The target was an IrrE N-terminal-like domain-containing protein from Bifidobacterium: MIDIESLAWTWARVVTLPMEVGIQGAFDRDTSTIFLADDLSDVQRSCVLAHEISHAKHRDHGCYGHGSPMERRADMDAARLLINPFEYAAAEVVCDNAIWLARELNVMPYIVHAYREWLYEHPEKANNLCRFDYF

The starting binder was an antibody Fv: VH: EVQLVQSGAEVKKPGESLKISCKGSGYSFTNYLIGWVRQMPGKGLEWMGIIDTDDSETRYSPSFQGQVTISADKSITTAYLQWSSLKASDTAMYYCARNEVSGNINRYDLWGQGTLVTVSS VL: DIVMTQTPLSSPVTLGQPASISCRSSQSLYAPTKGNLLSWLQQRPGQPPRLLIYEASNRFSGVPDRFSGSGAGTDFTLKISRVEAEDVGVYYCMQLWDPPRTFGGGTKVEIK

This is the structural model for those sequences.
């Protein structure tokens, strides 16, 4: 199983430090560095780091004025990285509430929402999870 | 058996194209990254770049950016290194290596046998 | 790019005697929570490299316990406590702290 911390160091440097209120993470293309706030819970850190790995892989420019398309892609990439499709399908059969799923899958709720958005855009993937062996 | 098996040695002329392969077997191919390393005759090792085998995203060493293309086909568990126009200075041994990123670990734990590329007039 | 400097370039050793190889990086390889991102590789004559040590001091599976790694920050050492004939080859340190990854120039271990 891929370890998010180890994967991040493949694509960028990782620096943890105090950040301004409301900022949990950032990627700086010029220095190839992922910055993470030092006050994140373990779950928050994993989700923020998975999000920033997407920026690092794509060498996104840190001008947050590029808008929601890059941030939306980063959330979907993070969701696909953090959520195992088999575990998601099994958990959703038990309960389809997004907050419950987030707790069950050990991710933040916005990651569950991003994963569902990705499934909605790829209905062949959603059908395969529901109809076929997960392997 | 867990292994990386590379394509055979190549003898080419300057200006020709080439694509060499690295097939992973005996393990879950998309759970690992694949890096490429050059060793020029009588010289040390040089990291060329890496590919995430699941989404095909790549990172190149600045020295190799624009000089080669790294790619993968996960349906046949194979990574590739290719040149559009070979130069004599591309004569070297080329290795693929598996990058393990699991359990708070980052290491190159499995290496292919190498592909010797000779480029001469 | 991080420059990795290995010494010595060549280490002729009598069978059964120790060998010690030094690797120095141009900047610290320490990453909080990860440790020192330094690997040691062995390349026997005519063979591909193989992993010996990862994260400065951890022996990879199947590596004999006569191999040990130590060091931190910018200074690292690979030791072979009793050199055997099969240990002949070139040894490389490799940093995994920063892309691009970089290697030391290599140290040739040979039997005198």
């Amino acid at each position: 199983m891929i370890d998010i911390e180890s994967l991040a160091w493949t694509w960028a440097r990782v620096v943890t430090l105090p950040m301004e209120v409301g900022i949990q993470g950032a990627f700086d293309r010029d220095t190839s560095t992922i910055f993470l706030a030092d006050d994140l819970s373990d779950v928050q850190r994993s989700c923020v780091l998975a999000h920033e790995i997407s920026h690092a892989k794509h060498r996104d420019h840190g001008c947050y004025g590029h808008g929601s398309p890059m941030e939306r892609r980063a959330d979907m990439d993070a969701a696909r990285l953090l959520i195992n499709p088999f575990e998601y399908a099994a958990a959703e059969v038990v309960c389809d509430n997004a907050i419950w799923l987030a707790r069950e899958l050990n991710v933040m709720p916005y990651i569950v929402h991003a994963y569902r958005e990705w499934l909605y855009e790829h209905p062949e993937k959603a059908n395969n999870l529901c109809r076929f062996d997960y392997f | 058996e867990v292994q990386l098996v590379q394509s055979g040695a190549e003898v080419k002329k300057p200006g020709e194209s080439l694509k060499i392969s690295c097939k992973g077997s005996g393990y879950s191919f998309t759970n690992y990254l694949i890096g490429w390393v050059r060793q020029m005759p009588g010289k040390g090792l040089e990291w060329m770049g890496i590919i995430d085998t699941d989404d095909s995203e790549t990172r190149y060493s600045p020295s190799f950016q624009g000089q080669v293309t790294i790619s993968a086909d996960k349906s046949i568990t194979t990574a590739y290194l290719q040149w559009s126009s070979l130069k004599a200075s591309d004569t070297a041994m080329y290795y693929c290596a598996r990058n393990e990123v699991s359990g708070n670990i980052n290491r190159y734990d499995l290496w292919g046998q190498g592909t010797l590329v000779t480029v001469s007039s | 790019d991080i420059v990795m400097t290995q010494t010595p370039l060549s280490s002729p050793v009598t069978l059964g005697q120790p060998a010690s190889i030094s690797c120095r990086s141009s900047q610290s390889l320490y990453a909080p929570t990860k440790g020192n991102l330094l690997s040691w590789l062995q390349q026997r004559p005519g063979q591909p490299p193989r992993l010996l040590i990862y994260e400065a001091s951890n022996r990879f599976s199947g590596v004999p316990d006569r191999f040990s790694g130590s060091g931190a920050g910018t200074d690292f050492t690979l030791k072979i406590s009793r050199v055997e004939a099969e240990d002949v080859g070139v040894y490389y340190c490799m940093q995994l702290w920063d892309p691009p990854r970089t290697f030391g120039g290599g140290t040739k271990v040979e039997i005198k």

The site comprised the target's N-terminal region, from Met1 through the helix bearing Trp9 and Trp11 to Arg13, and a second patch around Lys57. Binder residues carry H: (heavy) or L: (light), target residues have no prefix, and numbering is sequential along each chain. All structures and binding outcomes were computed, not measured.

## Mutant 1

H:p.Asp55Ser/L:p.Trp97Gln replaced a salt-bridge partner of Lys57 and a ring lying against Trp9 and Arg13. Predicted engagement waned sharply, and no reliable pose emerged. Losing either the charge or the aromatic surface could have been responsible.

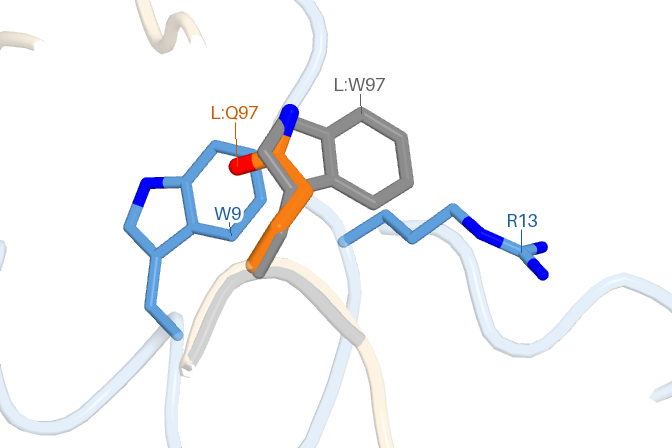
L:p.Trp97Gln is overlaid on the earlier pose, with the old side chain gray, the new one orange and target Trp9 and Arg13 blue. Here and below, any dashes link polar atoms that lie close in one sampled model; the text follows the consensus of the predictions, so the two can differ.

## Mutant 2

H:p.Ser102Lys/H:p.Gly103Arg changed two CDR-H3 residues that grazed Met1 and Asp3. Following these swaps, the binder was predicted to bind far more weakly and could not be placed with confidence. Two long, cationic side chains may have crowded or distorted the loop.

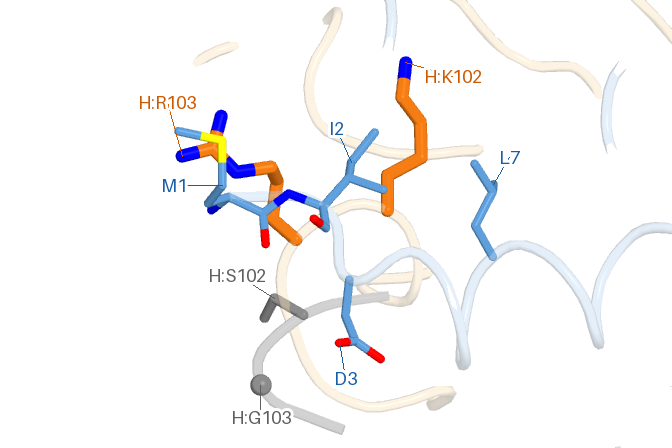
H:p.Ser102Lys/H:p.Gly103Arg is overlaid on the earlier pose near Met1, Ile2, Asp3 and Leu7.

## Mutant 3

H:p.Ile105Lys/L:p.Trp97Phe altered a CDR-H3 residue whose backbone bonded to Ser6 and the CDR-L3 ring against Trp9 and Arg13. Predicted affinity went up, and this became the running best. Both positions kept their contacts, while L:Gln27 gained a hydrogen bond to Arg13, L:Lys34 met Trp9 and L:Pro99 met Trp11. The smaller ring may have let the light chain settle closer, although neither swap was tested alone.

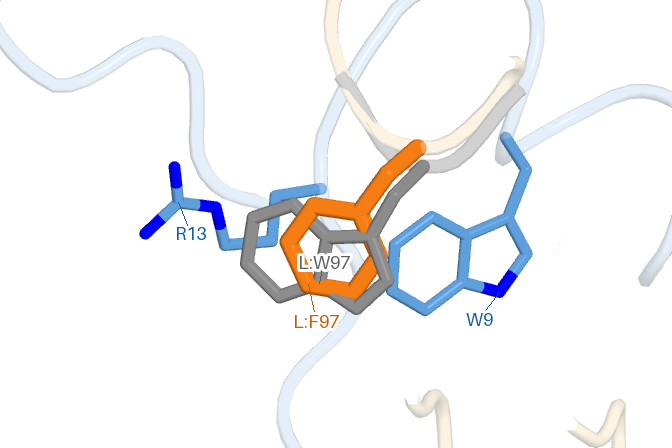
L:p.Trp97Phe is shown with Trp9 and Arg13.

## Mutant 4

In H:p.Asn31Asp/H:p.Arg59Glu/H:p.Asn106Asp, the first residue had brushed Ile2. H:Arg59 had hydrogen-bonded to the Trp11 and Ala56 backbones and rested against Trp11 and target Arg59, while H:Asn106 had bonded to Ser6 and Thr10. The model suggested far lower affinity and gave no dependable pose. Lost hydrogen bonds may have outweighed any relief of repulsion between the arginines.

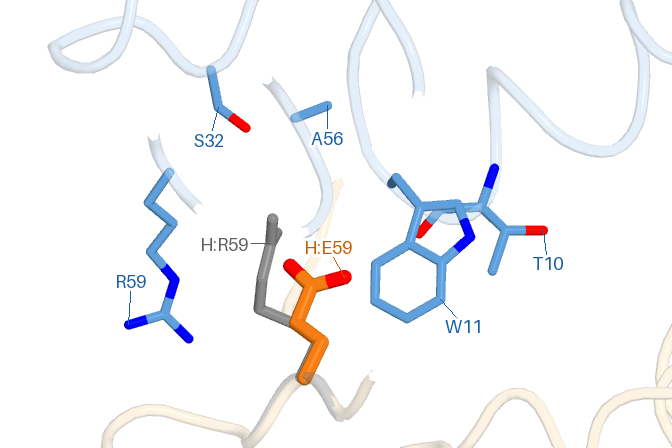
H:p.Arg59Glu is overlaid on the earlier pose near target Trp11, Ala56 and Arg59.

## Mutant 5

H:p.Lys105Asn/H:p.Asn106Leu/L:p.Asp98Trp replaced two hydrogen-bond partners of Ser6, the second also bonded to Thr10, and an aspartate paired with Arg13. The binder was expected to bind less tightly. H:Asn105 kept the backbone bond, but H:Leu106 only skimmed the helix, and L:Trp98 lay against Arg13, Thr31 and Ser32 without a salt bridge. The L:Gln27 and L:Pro99 contacts also disappeared. These losses probably outweighed a new bridge from H:Asp54 to Arg80.

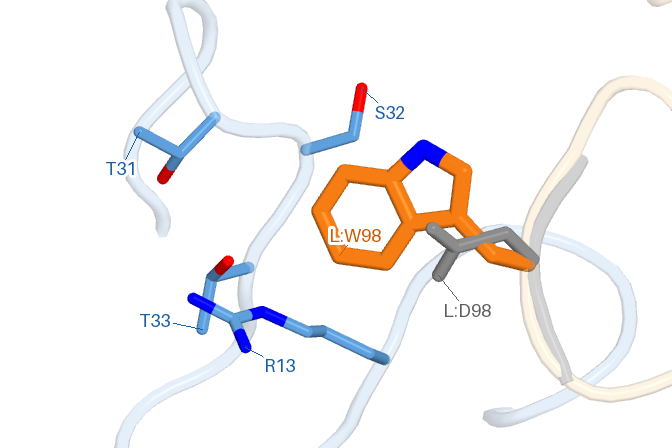
L:p.Asp98Trp is shown with Arg13, Thr31 and Ser32.

## Mutant 6

H:p.Asn31Thr/H:p.Asp55Gly changed a marginal neighbour of Ile2 and a CDR-H2 aspartate bridged to Lys57. Computed binding weakened greatly relative to the running best, with no trustworthy pose. This second setback on removing H:Asp55 suggested that its charge mattered, though each removal came with another swap.

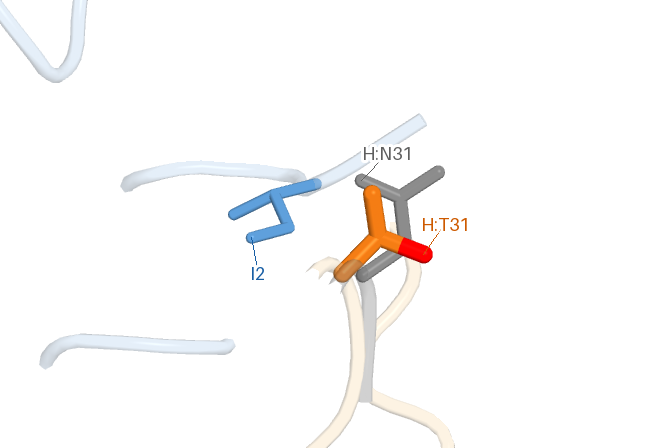
H:p.Asn31Thr is overlaid on the earlier pose beside Ile2.

## Mutant 7

H:p.Ile50Ala/H:p.Arg59Ile/L:p.Pro99Met replaced a faint contact with Thr10, the arginine bonded to Trp11 and Ala56, and a proline against Trp11. Modelled engagement fell steeply, leaving the pose uncertain. Isoleucine cannot supply arginine's side-chain hydrogen bonds, one plausible cause among these changes.

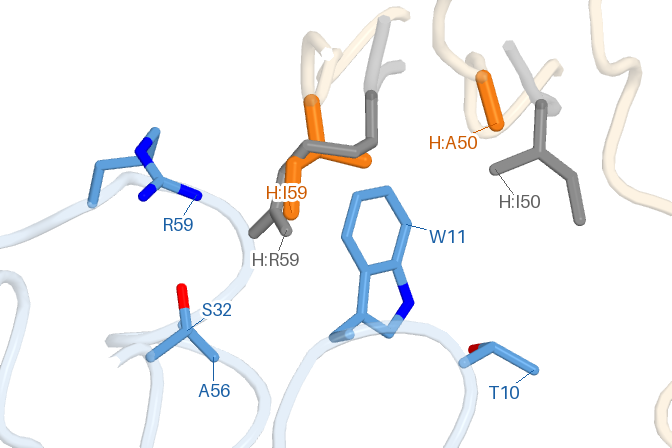
H:p.Ile50Ala/H:p.Arg59Ile is shown with target Thr10, Trp11, Ala56 and Arg59.

## Mutant 8

H:p.Glu57Ile/L:p.Leu37Met exchanged a CDR-H2 glutamate that touched Lys57 and hydrogen-bonded to His58, and a CDR-L1 leucine against Trp9. The binder was predicted to bind more strongly and became the running best. H:Ile57 lost the hydrogen bond but reached Trp11 as well as Lys57 and His58, and L:Met37 stayed on Trp9. Elsewhere, H:Asp54 paired with Arg80 and L:Thr33 bonded to Glu5. Better nonpolar coverage of the tryptophans may explain the joint gain.

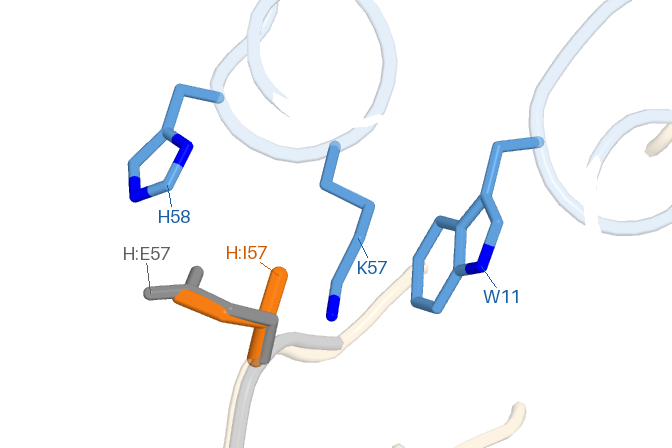
H:p.Glu57Ile is shown with Trp11, Lys57 and His58.

## Mutant 9

L:p.Ala31Val/L:p.Arg101Asn altered one residue packed against Trp9 and another bonded to its backbone. Predicted affinity went sharply down, and no convincing pose was found. Asparagine may have been too short to keep the bond, or branched valine may have fitted poorly.

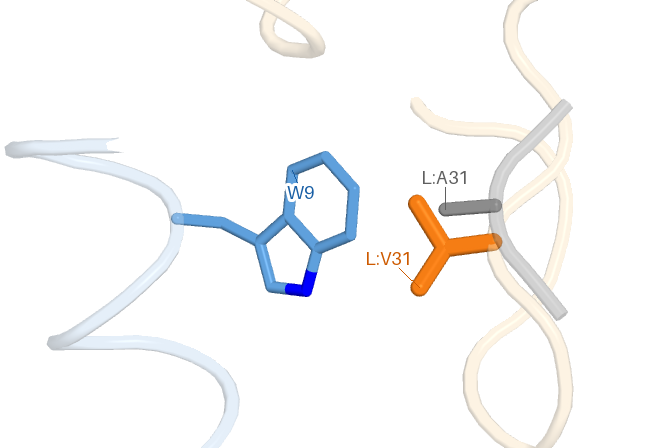
L:p.Ala31Val is shown beside Trp9.

## Mutant 10

H:p.Ser28Thr/L:p.Asn58Lys changed CDR-H1 and CDR-L2 residues lacking persistent target contacts. The model left affinity about where it was, and the swaps were not kept. Neither new residue engaged the target, which probably explains the result. The bond from L:Thr33 to Glu5 was lost at no evident cost.

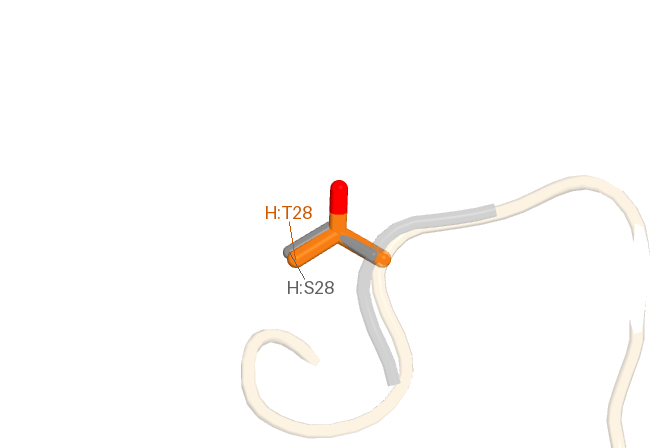
H:p.Ser28Thr is shown with no target residue close enough to draw.

## Mutant 11

H:p.Ser102Thr/H:p.Asn104Gly/L:p.Pro100Leu replaced a serine grazing Met1 and Asp3, an asparagine whose backbone bonded to Asp3, and a proline without stable contacts. The binder was expected to bind more tightly and became the running best. H:Thr102 rested against Met1, and the H:Gly104 backbone bonded to Ser6. L:Leu100 stayed unengaged, but its neighbour L:Pro99 reached Ala12. An added methyl group and a more flexible backbone may have improved the CDR-H3 fit, although no swap was isolated.

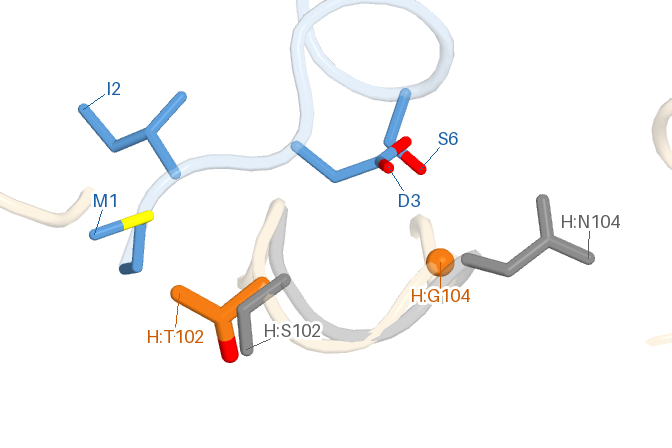
H:p.Ser102Thr/H:p.Asn104Gly is shown with Met1, Ile2, Asp3 and Ser6.

## Mutant 12

In H:p.Asp52Tyr/H:p.Val101Ser/L:p.Phe97Tyr, the aspartate had touched Trp11 and bridged to Lys57. The valine had contacted Ile2, Ser6 and Leu7 and shared a backbone bond with Asp3, while the phenylalanine had met Trp9 and Arg13. Computed binding weakened greatly relative to the running best, and the pose was unresolved. Loss of the salt bridge or the valine's packing was a likely cause.

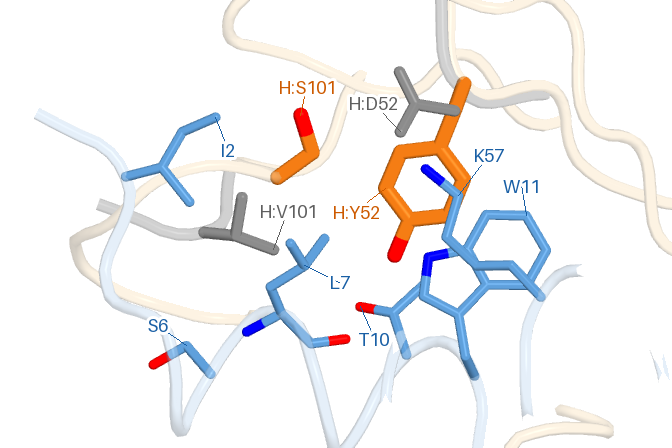
H:p.Asp52Tyr/H:p.Val101Ser is overlaid on the earlier pose near Ile2, Leu7, Trp11 and Lys57.

## Mutant 13

H:p.Ile57Phe/L:p.Phe97Tyr changed the isoleucine touching Trp11, Lys57 and His58 and the ring against Trp9 and Arg13. Predicted engagement persisted essentially unchanged, and the running best was retained. H:Phe57 no longer reached Trp11, and the bonds from H:Gly104 to Ser6 and H:Asn106 to Thr10 vanished; the contacts did not explain why this cost so little. L:Tyr97 kept both partners, pointing to the heavy-chain swaps as the trouble in mutant 12.

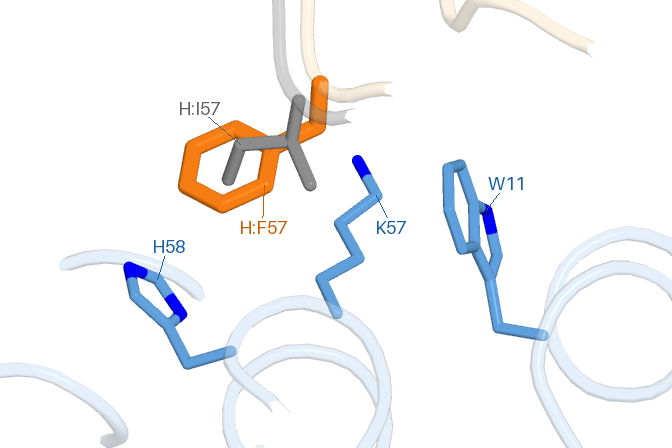
H:p.Ile57Phe is shown with Trp11, Lys57 and His58.

## Mutant 14

H:p.Arg59Leu/L:p.Ala31Tyr replaced the arginine bonded to the Trp11 and Ala56 backbones and the alanine against Trp9. The binder was predicted to bind far more weakly. H:Leu59 still touched Trp11 but made neither bond, while L:Tyr31 bonded to Glu5 and Trp9 and reached Val14. Other contacts shifted, with H:Val101 leaving Ile2 and L:Gln27 releasing Arg13. Every replacement of H:Arg59 had accompanied a large decline, implicating its hydrogen bonds, though the bulky tyrosine may also have contributed.

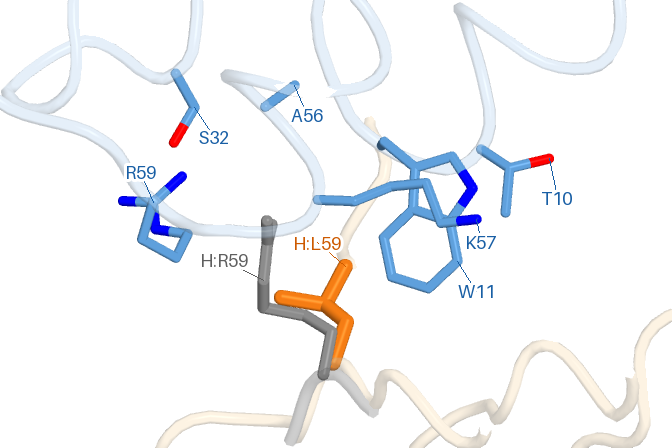
H:p.Arg59Leu is shown with target Trp11, Ala56 and Arg59.

## Mutant 15

H:p.Thr30Phe/H:p.Val101Ser changed a threonine brushing Ile2 and the valine set against Ile2, Ser6 and Leu7. Predicted affinity went down. H:Phe30 reached Phe135 and H:Ile50 met Trp11, but H:Ser101 only grazed Asp3, and its loop lost the Met1 contact and backbone bonds to Ser6. The valine therefore probably anchored CDR-H3, consistent with mutant 12.

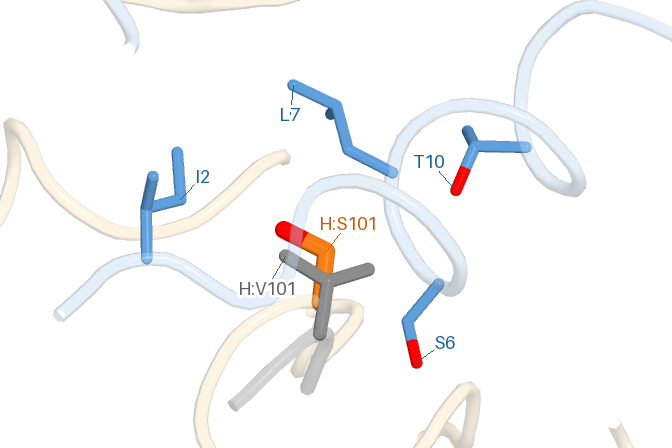
H:p.Val101Ser is shown with Ile2, Ser6, Leu7 and Thr10.

## Final design and target preferences

The overall best was mutant 11, which also carried the swaps of mutants 3 and 8. It had a confidently modelled interface and was predicted to bind far better than the start: VH: EVQLVQSGAEVKKPGESLKISCKGSGYSFTNYLIGWVRQMPGKGLEWMGIIDTDDSITRYSPSFQGQVTISADKSITTAYLQWSSLKASDTAMYYCARNEVTGGKNRYDLWGQGTLVTVSS VL: DIVMTQTPLSSPVTLGQPASISCRSSQSLYAPTKGNMLSWLQQRPGQPPRLLIYEASNRFSGVPDRFSGSGAGTDFTLKISRVEAEDVGVYYCMQLFDPLRTFGGGTKVEIK

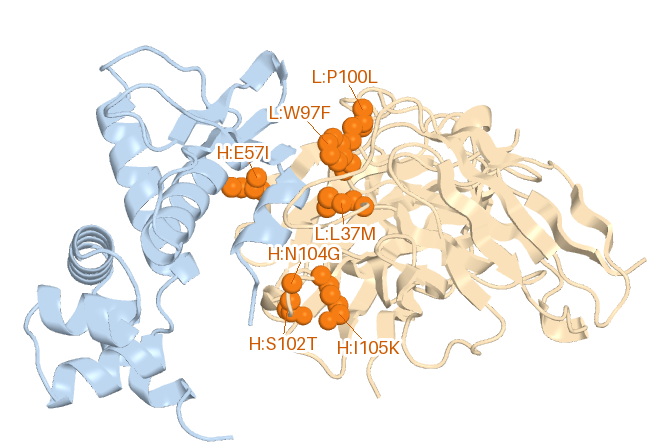
The final complex is shown with the target pale blue, the binder pale orange and side chains differing from the start as orange spheres.

The predictions favored nonpolar packing around Trp9 and Trp11, framed by polar anchors, although swaps always came in groups and individual roles remain inferred. Around Trp11 and Lys57, they favored acidic H:Asp52 and H:Asp55, hydrophobic H:Ile57 or H:Phe57, and the hydrogen-bond donor H:Arg59 despite its like-charged neighbour. Around Trp9 and Arg13, they favored aromatic L:Phe97 or L:Tyr97, small L:Ala31, nonpolar L:Met37, acidic L:Asp98 and the long donor L:Arg101. Along the N-terminal stretch, they favored hydrophobic H:Val101, compact residues from H:Thr102 to H:Gly104, and polar H:Asn106.

The predictions disfavored removing those anchors, putting long cationic side chains into the compact part of CDR-H3, and replacing its valine or the CDR-L3 ring with a nonaromatic polar residue. New peripheral contacts from bulky aromatics did not make up for lost anchors.